# Mutating a minibinder against a Runella nucleotidyltransferase family protein

The surface covered by the starting binder consisted mainly of an exposed β-strand and a neighbouring helix on the target, a nucleotidyltransferase family protein from Runella. It offered backbone groups for strand pairing and a cluster of aromatic side chains bordered by charged ones.

Target sequence: MSDSSISSIFTSLNKHHVQFLVVGGMAVAFYGHSRLSTNIAGEITEKPDIDIWYNPNYENYYSLLNAVKDLGKDITFYLNEVNPDPKKSFFKFEFDNYTLDCLPRINAPLKFSESYIRREIFTGNELEIPFISREDLIADKKITGRPKDLSDIAHLL

Starting minibinder, 87 residues: RRLRDYKGVPIYDDDDRFAFLIVFGSDRADGGDDDDDRRYYLIVFYWDNDDDDDSSYRLLDEEEFDDLDDTMRTYYDYIRELYDLLQ

In silico complex, binder last:
Amino acid sequence: MSDSSISSIFTSLNKHHVQFLVVGGMAVAFYGHSRLSTNIAGEITEKPDIDIWYNPNYENYYSLLNAVKDLGKDITFYLNEVNPDPKKSFFKFEFDNYTLDCLPRINAPLKFSESYIRREIFTGNELEIPFISREDLIADKKITGRPKDLSDIAHLL
Amino acid sequence: RRLRDYKGVPIYDDDDRFAFLIVFGSDRADGGDDDDDRRYYLIVFYWDNDDDDDSSYRLLDEEEFDDLDDTMRTYYDYIRELYDLLQ
């Protein structure tokens, strides 16, 4: 996957001041738990999934929409929606190099504001990428309970 | 059919059953280089919680529109249905 593609989404999220936490497999990778990347295989890499949990209030909902609009998405329907409920608004946006999933909640019974206080932050060249704490990530994966989630938990402990 | 860009909204949610509304707009797949009007799609998935596996859902409704206003009206009708169930 291209670093510039991943950088584009986080650059736009930062530009628009979107409050979010990276969750899911990318968060596991931030804790040093991705597979040995490279390749041995030389196979074409599959498109990565980027899962973000966003603060589901009106201001942040529209900040998120404006961030994806800058990335080329048509948000006309959502801008015409009267009285949307951000707490119930799930989004999926497919790009050439990645898929962005935007969730108003995770499976663990945690509030965004509380998890946001516990966040970790990856800082790289002009980017700040907040991601879910180790404890909250483990809690979420325990609720989901798939075999790969249990494997991730074992490596996070 | 794989959905690429969409918004999903739960429209029916109790402990035993829920339904999920998906809305998206798209250009026509078969012609896209024309001045064709944008088409809008509403898709309702249904999930019965008697099966705790998350592999069981089915398509309850799929509607296609040429007109944003018609799409919005139908979308709001589905949203209203959820409120009627929250007594």

Nothing was measured in a lab: all structures were predicted, and each effect was judged by how the model rated the interface.

In the starting model, the binder's first strand ran along target Phe90 to Glu94, while its helix lay against target Phe77, Asn80 and Glu81. Each trial mutated the parent sequence, meaning the best-ranked binder up to that point.

## Trial 1: D5P+T71V

Binder Asp5, in the first strand, formed a salt bridge with target Lys73, rested against Phe93 and hydrogen-bonded to the backbone of Glu94. Thr71, in the binder's helix, touched target Phe77.

Computed binding went down sharply, and the parent sequence was kept. The model could not place the variant reliably. Proline lacks both the charge of aspartate and a backbone NH, and it fits strands poorly, so D5P was a plausible cause, although T71V was not tested separately.

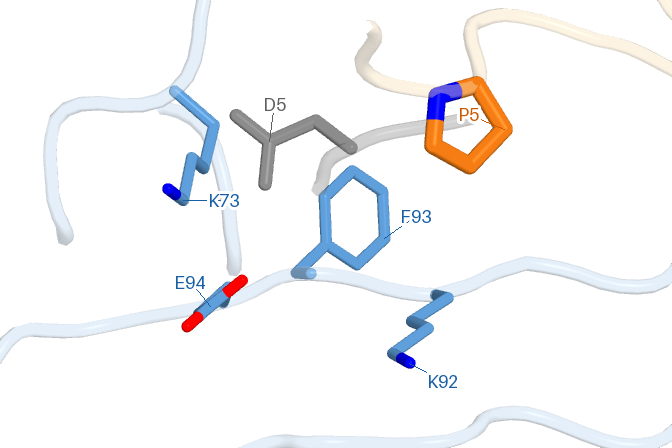
D5P laid onto the parent's pose near target Lys73, Lys92, Phe93 and Glu94, with the old side chain gray, the new one orange and target residues blue. Throughout, dashed lines are the polar contacts of just the one model drawn; the text follows the consensus of the predictions, so the two can differ.

## Trial 2: L21F

Leu21, in the binder's second strand, had no consistent contact with the target. With phenylalanine there, the design ranked better and became the parent sequence.

Phe21 made no consistent contact either, but binder Phe24 now lay against target Phe77 and Tyr78. The benefit may have been indirect, with the larger ring adjusting how the binder's sheet met the target's aromatic cluster.

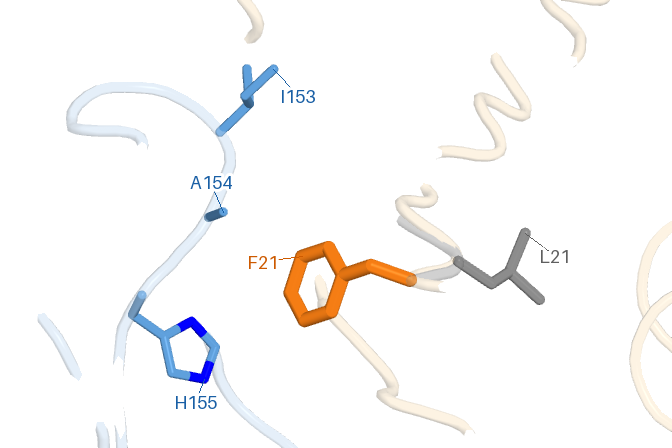
L21F, with the old binder laid onto the new pose, near target Ile153, Ala154 and His155.

## Trial 3: R4N

Binder Arg4, in the loop before the first strand, lay against target Glu94 and shared a backbone hydrogen bond with it. It also sat near the like charge of target Lys73.

Predicted binding was essentially unchanged, and the mutation was not kept. Asn4 retained the backbone bond, which needs no particular side chain. Elsewhere, binder Tyr6 and Phe45 reached target Leu157, and binder Phe21 reached target Ile153. These gains and the relief of repulsion may have been offset by lost packing against Glu94.

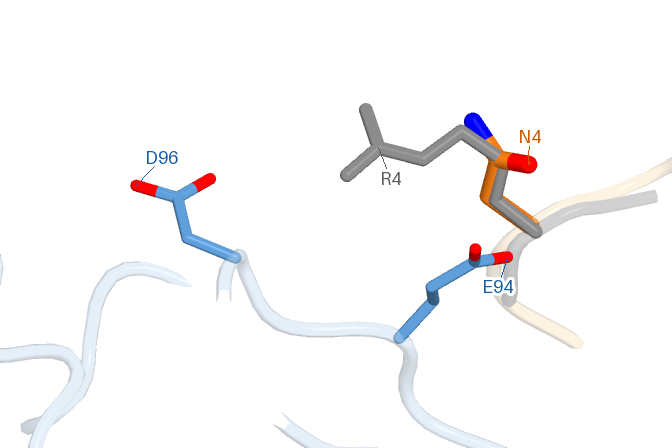
R4N beside target Glu94 and Asp96.

## Trial 4: R4Q+Y57W+Y75G

Binder Arg4 contacted target Glu94 as before, while Tyr57, in the binder's fourth strand, had no regular partner. Binder Tyr75, in the helix, leaned on target Glu81 and hydrogen-bonded to it.

The variant ranked far worse and was dropped, with no dependable binding arrangement to inspect. Glycine removes the side chain that met Glu81 and tends to destabilize helices, which made Y75G a likely contributor among the three.

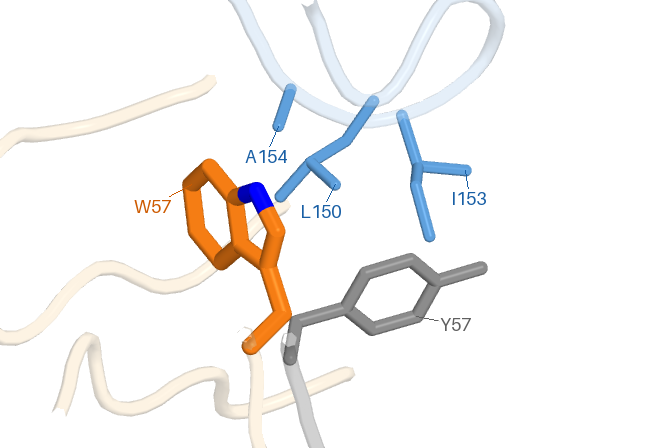
Y57W laid onto the parent's pose, with target Leu150, Ile153 and Ala154.

## Trial 5: V9T+N49D+Y75F

In the binder, first-strand Val9 only grazed target Lys88, loop residue Asn49 had no lasting contact, and Tyr75 engaged target Glu81. Together, the mutations were predicted to weaken binding, so the parent sequence stayed.

Thr9 still grazed Lys88, and Asp49 found no partner. Binder Phe75 lay against target Phe77 instead of Glu81. Loss of the hydroxyl that donated a hydrogen bond to the carboxylate could explain the decline, though the other mutations may have shared in it.

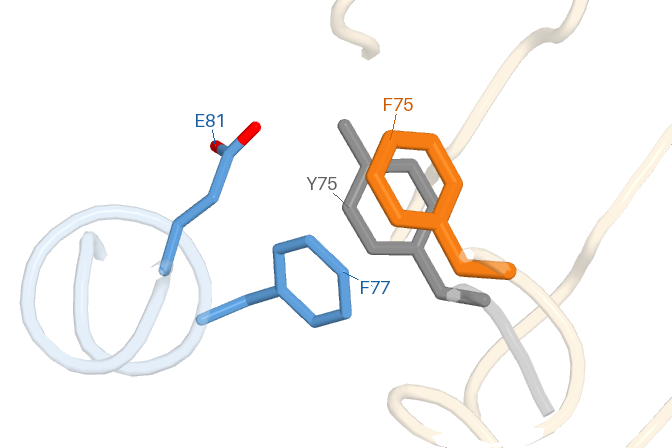
Y75F with target Phe77 and Glu81.

## Trial 6: R2A+F24M+Y75M

Binder Arg2, in the opening loop, formed a salt bridge with target Glu94. Second-strand Phe24 of the binder touched target Phe77 and Tyr78, and binder Tyr75 bonded to target Glu81.

Predicted binding was greatly reduced, and the variant was set aside. Its placement on the target was uncertain. A charge pair, an aromatic contact and a hydrogen-bond donor had been removed at once, so their individual costs could not be separated.

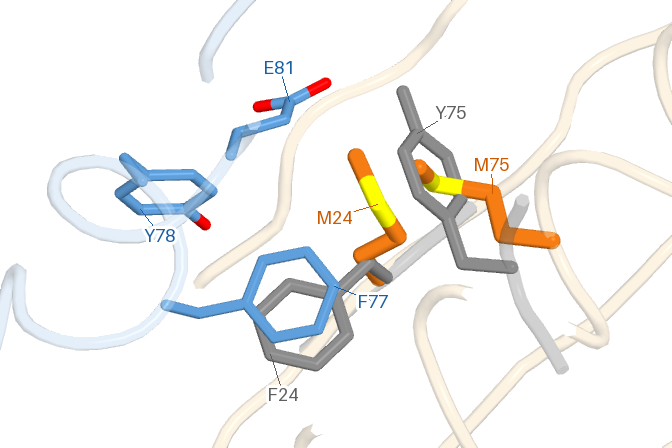
F24M+Y75M with target Phe77, Tyr78 and Glu81.

## Trial 7: P10I+D54N+Y75N

Pro10, in the binder's first strand, rested on target Lys88 and Phe90. Binder Asp54 sat in a loop without a stable contact, and binder Tyr75 met target Glu81.

This combination ranked far below the parent sequence and was discarded. No trustworthy complex emerged. Asparagine can donate hydrogen bonds, but it is much shorter than tyrosine and less suited to a helix, so it may have failed to reach Glu81. Replacing the proline could also have mattered.

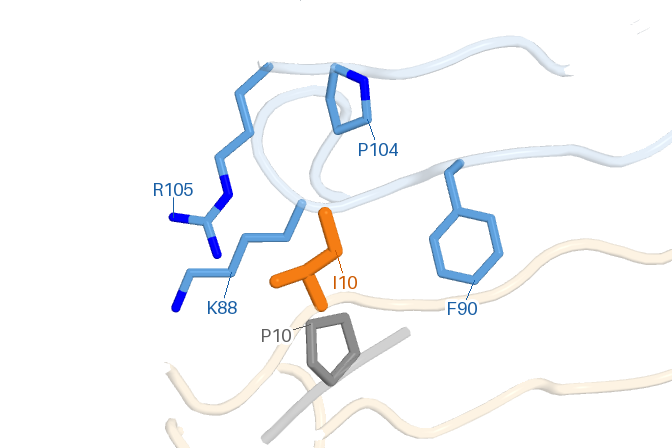
P10I with target Lys88, Phe90, Pro104 and Arg105.

## Trial 8: K7F+V23I

Binder Lys7, in the first strand, lay against target Tyr78, Ser89 and Phe91. It hydrogen-bonded to target Tyr61 and Ser89, bonded through its backbone to Tyr78, and formed a salt bridge with Glu81. Val23, in the binder's second strand, had no persistent contact.

Computed binding fell steeply, and neither mutation was kept. The model found no convincing way to dock the variant. Lysine suited this site because its carbon chain could lie among rings while its charged tip met polar groups. Phenylalanine cannot do the latter job, a likely reason for the loss, although V23I was not isolated.

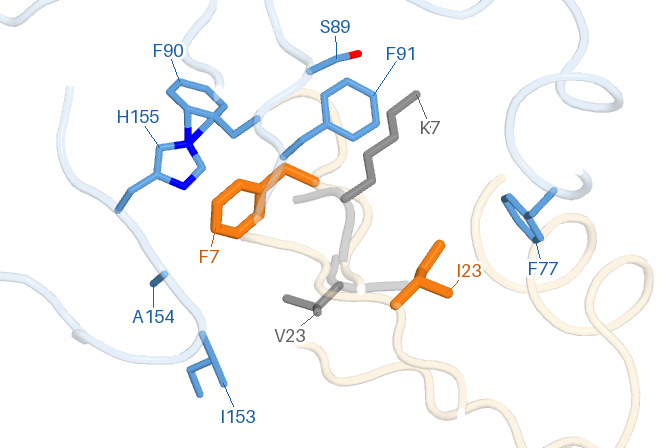
K7F+V23I laid onto the parent's pose, with target residues including Phe77, Ser89, Phe91 and Ile153.

## Trial 9: P10F

Binder Pro10, which touched target Lys88 and Phe90, was mutated alone. The ranking hardly moved, and the parent sequence was retained.

Phe10 kept the Phe90 contact and formed a backbone hydrogen bond with Lys88, plausibly through the NH that proline lacks. The binder shifted: its Tyr6 and Val23 gained contact with target Leu157, and its Phe21 with target Ile153. Meanwhile, binder Phe24, Arg38 and Thr71 lost their packing against target Tyr78, Asp74 and Phe77, respectively. Gains and losses apparently cancelled.

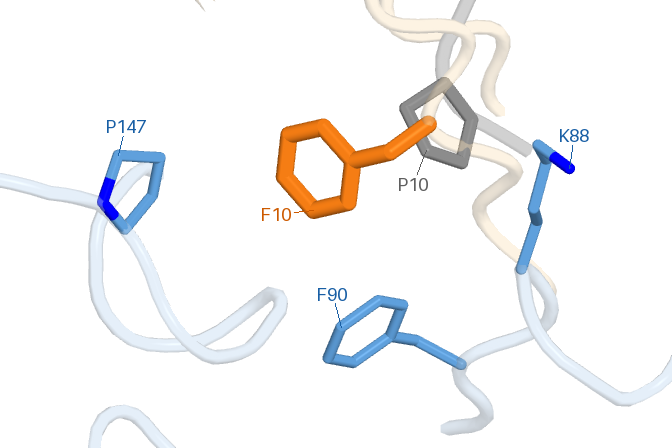
P10F with target Lys88, Phe90 and Pro147.

## Trial 10: R4N+L68M

Binder Arg4 lay against target Glu94 and near Lys73, while Leu68, in the binder's helix, touched target Phe77. Predicted binding improved, and both mutations entered the parent sequence.

Met68 spread across target Thr76, Phe77 and Asn80. Binder Asn4 kept both the backbone bond and the packing with Glu94, and binder Tyr12 gained a hydrogen bond to target Arg105. Since R4N alone had been neutral in the same parent, the gain pointed to L68M, alone or in concert with Asn4. Methionine's longer, flexible chain probably followed the target helix more closely.

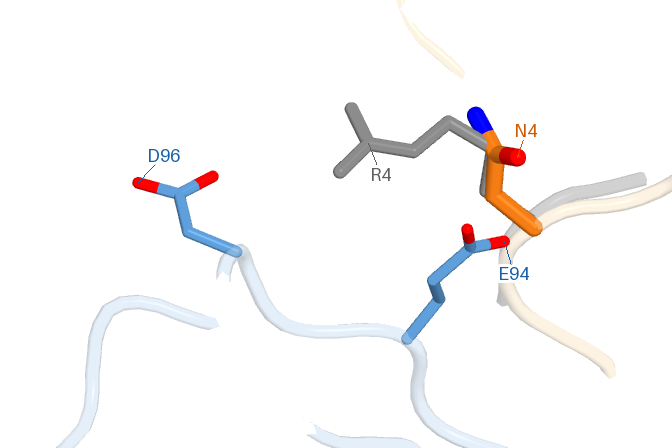
R4N with target Glu94 and Asp96.

## Trial 11: K7A+R38K+T71Y

Binder Lys7 held its polar links to target Tyr61, Ser89 and Glu81 and lay against Tyr78 and Phe91. Arg38, in the binder's third strand, formed a salt bridge with target Asp74, and binder Thr71 touched target Phe77.

The mutations were predicted to weaken binding greatly and were rejected. No reliable complex was available to explain why. Alanine could not reach lysine's partners, so the result agreed with trial 8, but a shorter residue at 38 or a bulky ring at 71 might also have contributed.

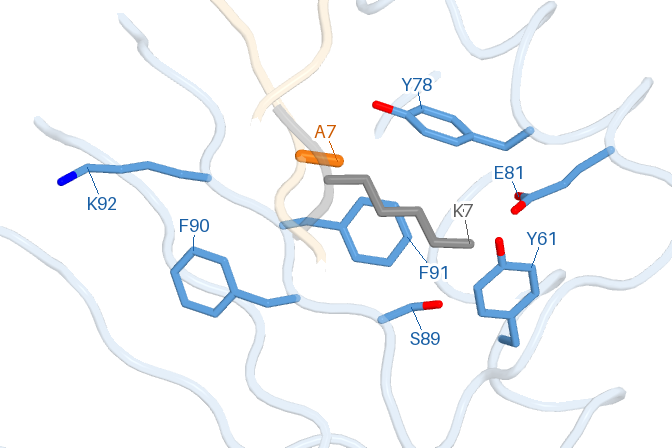
K7A among target residues including Tyr61, Tyr78, Glu81, Ser89 and Phe91.

## Trial 12: N4R+Y6F+F24V

Binder Asn4 contacted target Glu94. First-strand Tyr6 of the binder paired its backbone with target Lys92 and touched both that residue and Leu157. Binder Phe24 lay on target Phe77 and Tyr78.

Computed binding went up, making this the new parent sequence. Arg4 formed a salt bridge with target Glu94 and a backbone hydrogen bond to Lys92, despite lying near the like charge of target Lys47. Phe6 kept the tyrosine's contacts and added target Leu150, while Val24 touched only Phe77. Binder Ile43, Trp47 and Tyr75 gained contacts with target Leu157, Ile153 and Phe77, respectively, and binder Tyr12 lost its bond to target Arg105. The smaller residue at 24 may have let the sheet settle toward the target's C-terminal helix, but no single mutation could be credited.

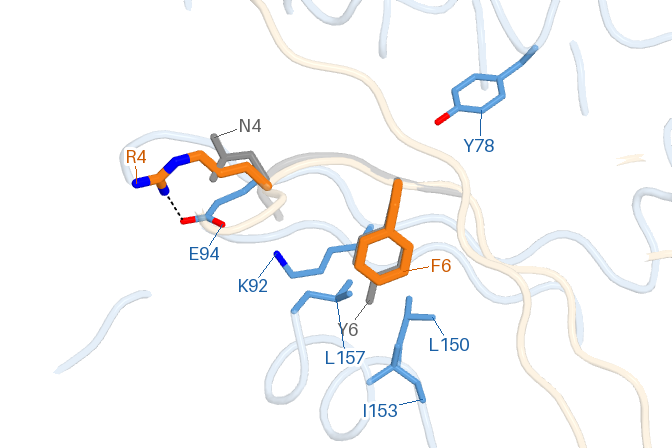
N4R+Y6F with target Tyr78, Lys92, Glu94, Leu150, Ile153 and Leu157.

## Trial 13: V9Q+F45V+W47D

Binder Val9 brushed target Lys88. In the binder's third strand, Phe45 covered target Ile153, Leu156 and Leu157, and Trp47 lay against target Lys148 and Ile153.

The variant ranked worse and was not carried forward. Val45 reached only Ile153, Asp47 had no stable contact, and Gln9 merely skimmed target Lys88 and Ser89. Binder Tyr75 lost its hold on target Glu81, although binder Tyr12 gained contact with Lys88. Removing two large rings probably left the target's hydrophobic C-terminal patch poorly covered.

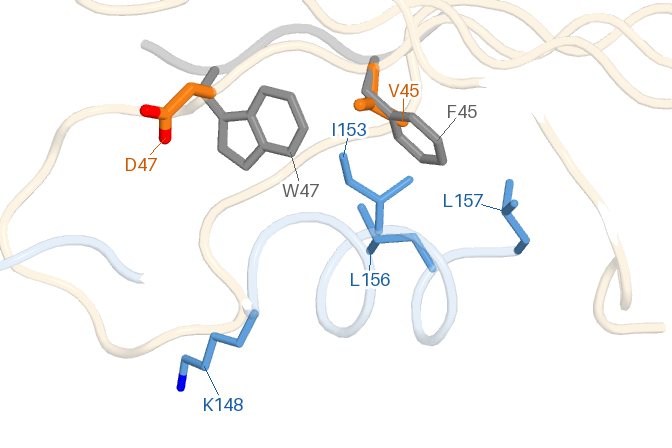
F45V+W47D with target Lys148, Ile153, Leu156 and Leu157.

## Trial 14: I43F

Ile43, in the binder's third strand, touched target Leu157. Phenylalanine reduced predicted binding, so isoleucine stayed.

Phe43 still met Leu157, but other contacts rearranged. Binder Phe6 traded target Leu150 for Phe90, and binder Tyr57 gained target Ile153. Binder Pro10 lost target Phe90, and binder Asp16 lost its salt bridge with target Arg105. The larger ring may have nudged the surrounding interface out of its better fit.

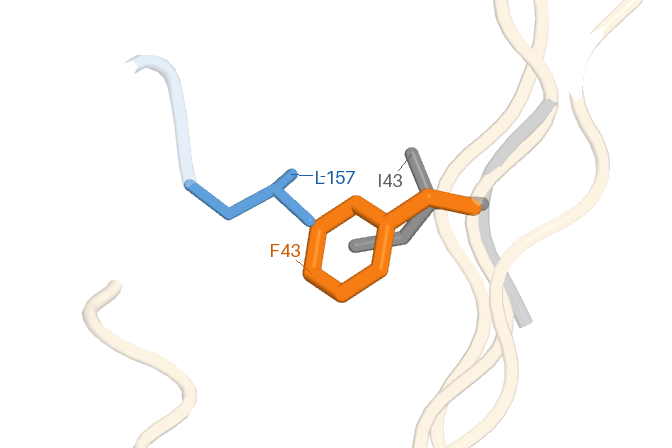
I43F beside target Leu157.

## Trial 15: F6Y

Binder Phe6 paired with the backbone of target Lys92 and touched Lys92, Leu150 and Leu157. Restoring tyrosine left computed binding about level, and the parent sequence was kept.

Tyr6 made the same contacts, so the hydroxyl appeared unimportant. This suggested that the gain in trial 12 had come from N4R, F24V or both.

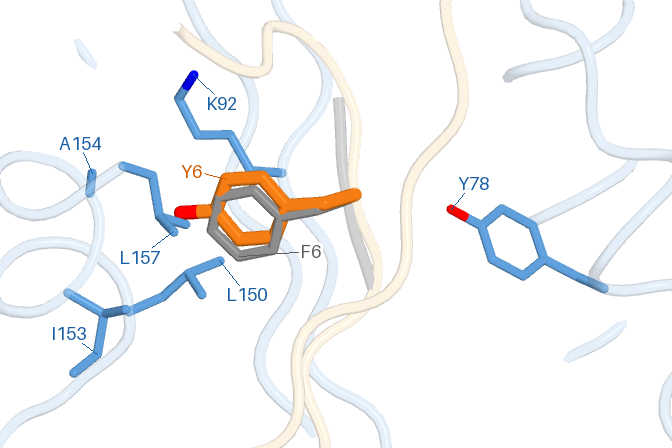
F6Y with target Tyr78, Lys92, Leu150, Ile153, Ala154 and Leu157.

## The best design and what the predictions favored

The best design carried Y6F+L21F+F24V+L68M, with position 4 returned to arginine. It ranked far better than the start, and its interface was predicted with confidence.

Final sequence: RRLRDFKGVPIYDDDDRFAFFIVVGSDRADGGDDDDDRRYYLIVFYWDNDDDDDSSYRLLDEEEFDDMDDTMRTYYDYIRELYDLLQ

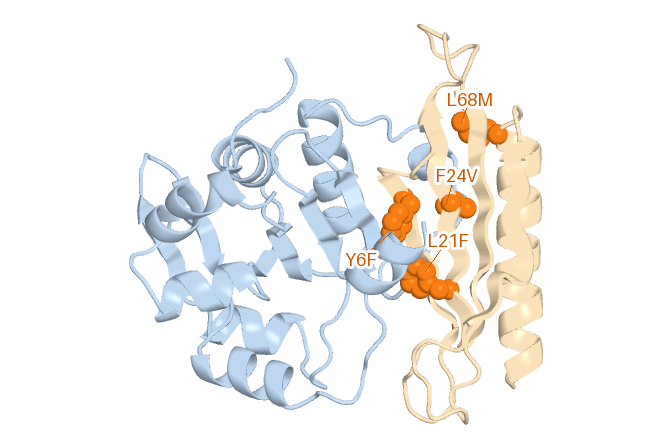
The whole final complex, with the target pale blue, the binder pale orange and side chains that differ from the start as orange spheres.

The predictions favored a binder strand paired with target Phe90 to Glu94. Along it, binder Asp5 met target Lys73, position 6 accepted either phenylalanine or tyrosine, and Lys7 supplied a long, positive side chain for target Tyr61, Glu81 and Ser89. Binder positions 4 and 10 each tolerated an alternative.

Around target Phe77, they favored a flexible hydrophobic methionine at binder position 68, accompanied by Val24, Thr71 and Met72, with Tyr75 donating a hydrogen bond to target Glu81. At the target's C-terminal patch of Ile153, Leu156 and Leu157, they favored aromatic rings at binder positions 21, 45 and 47, but isoleucine over phenylalanine at 43.

The predictions argued against proline at 5, replacing Lys7 or Tyr75, and small or charged residues at 45 and 47. Those cautions came from combined mutations, so they were less certain than the single-mutation results at 21 and 43.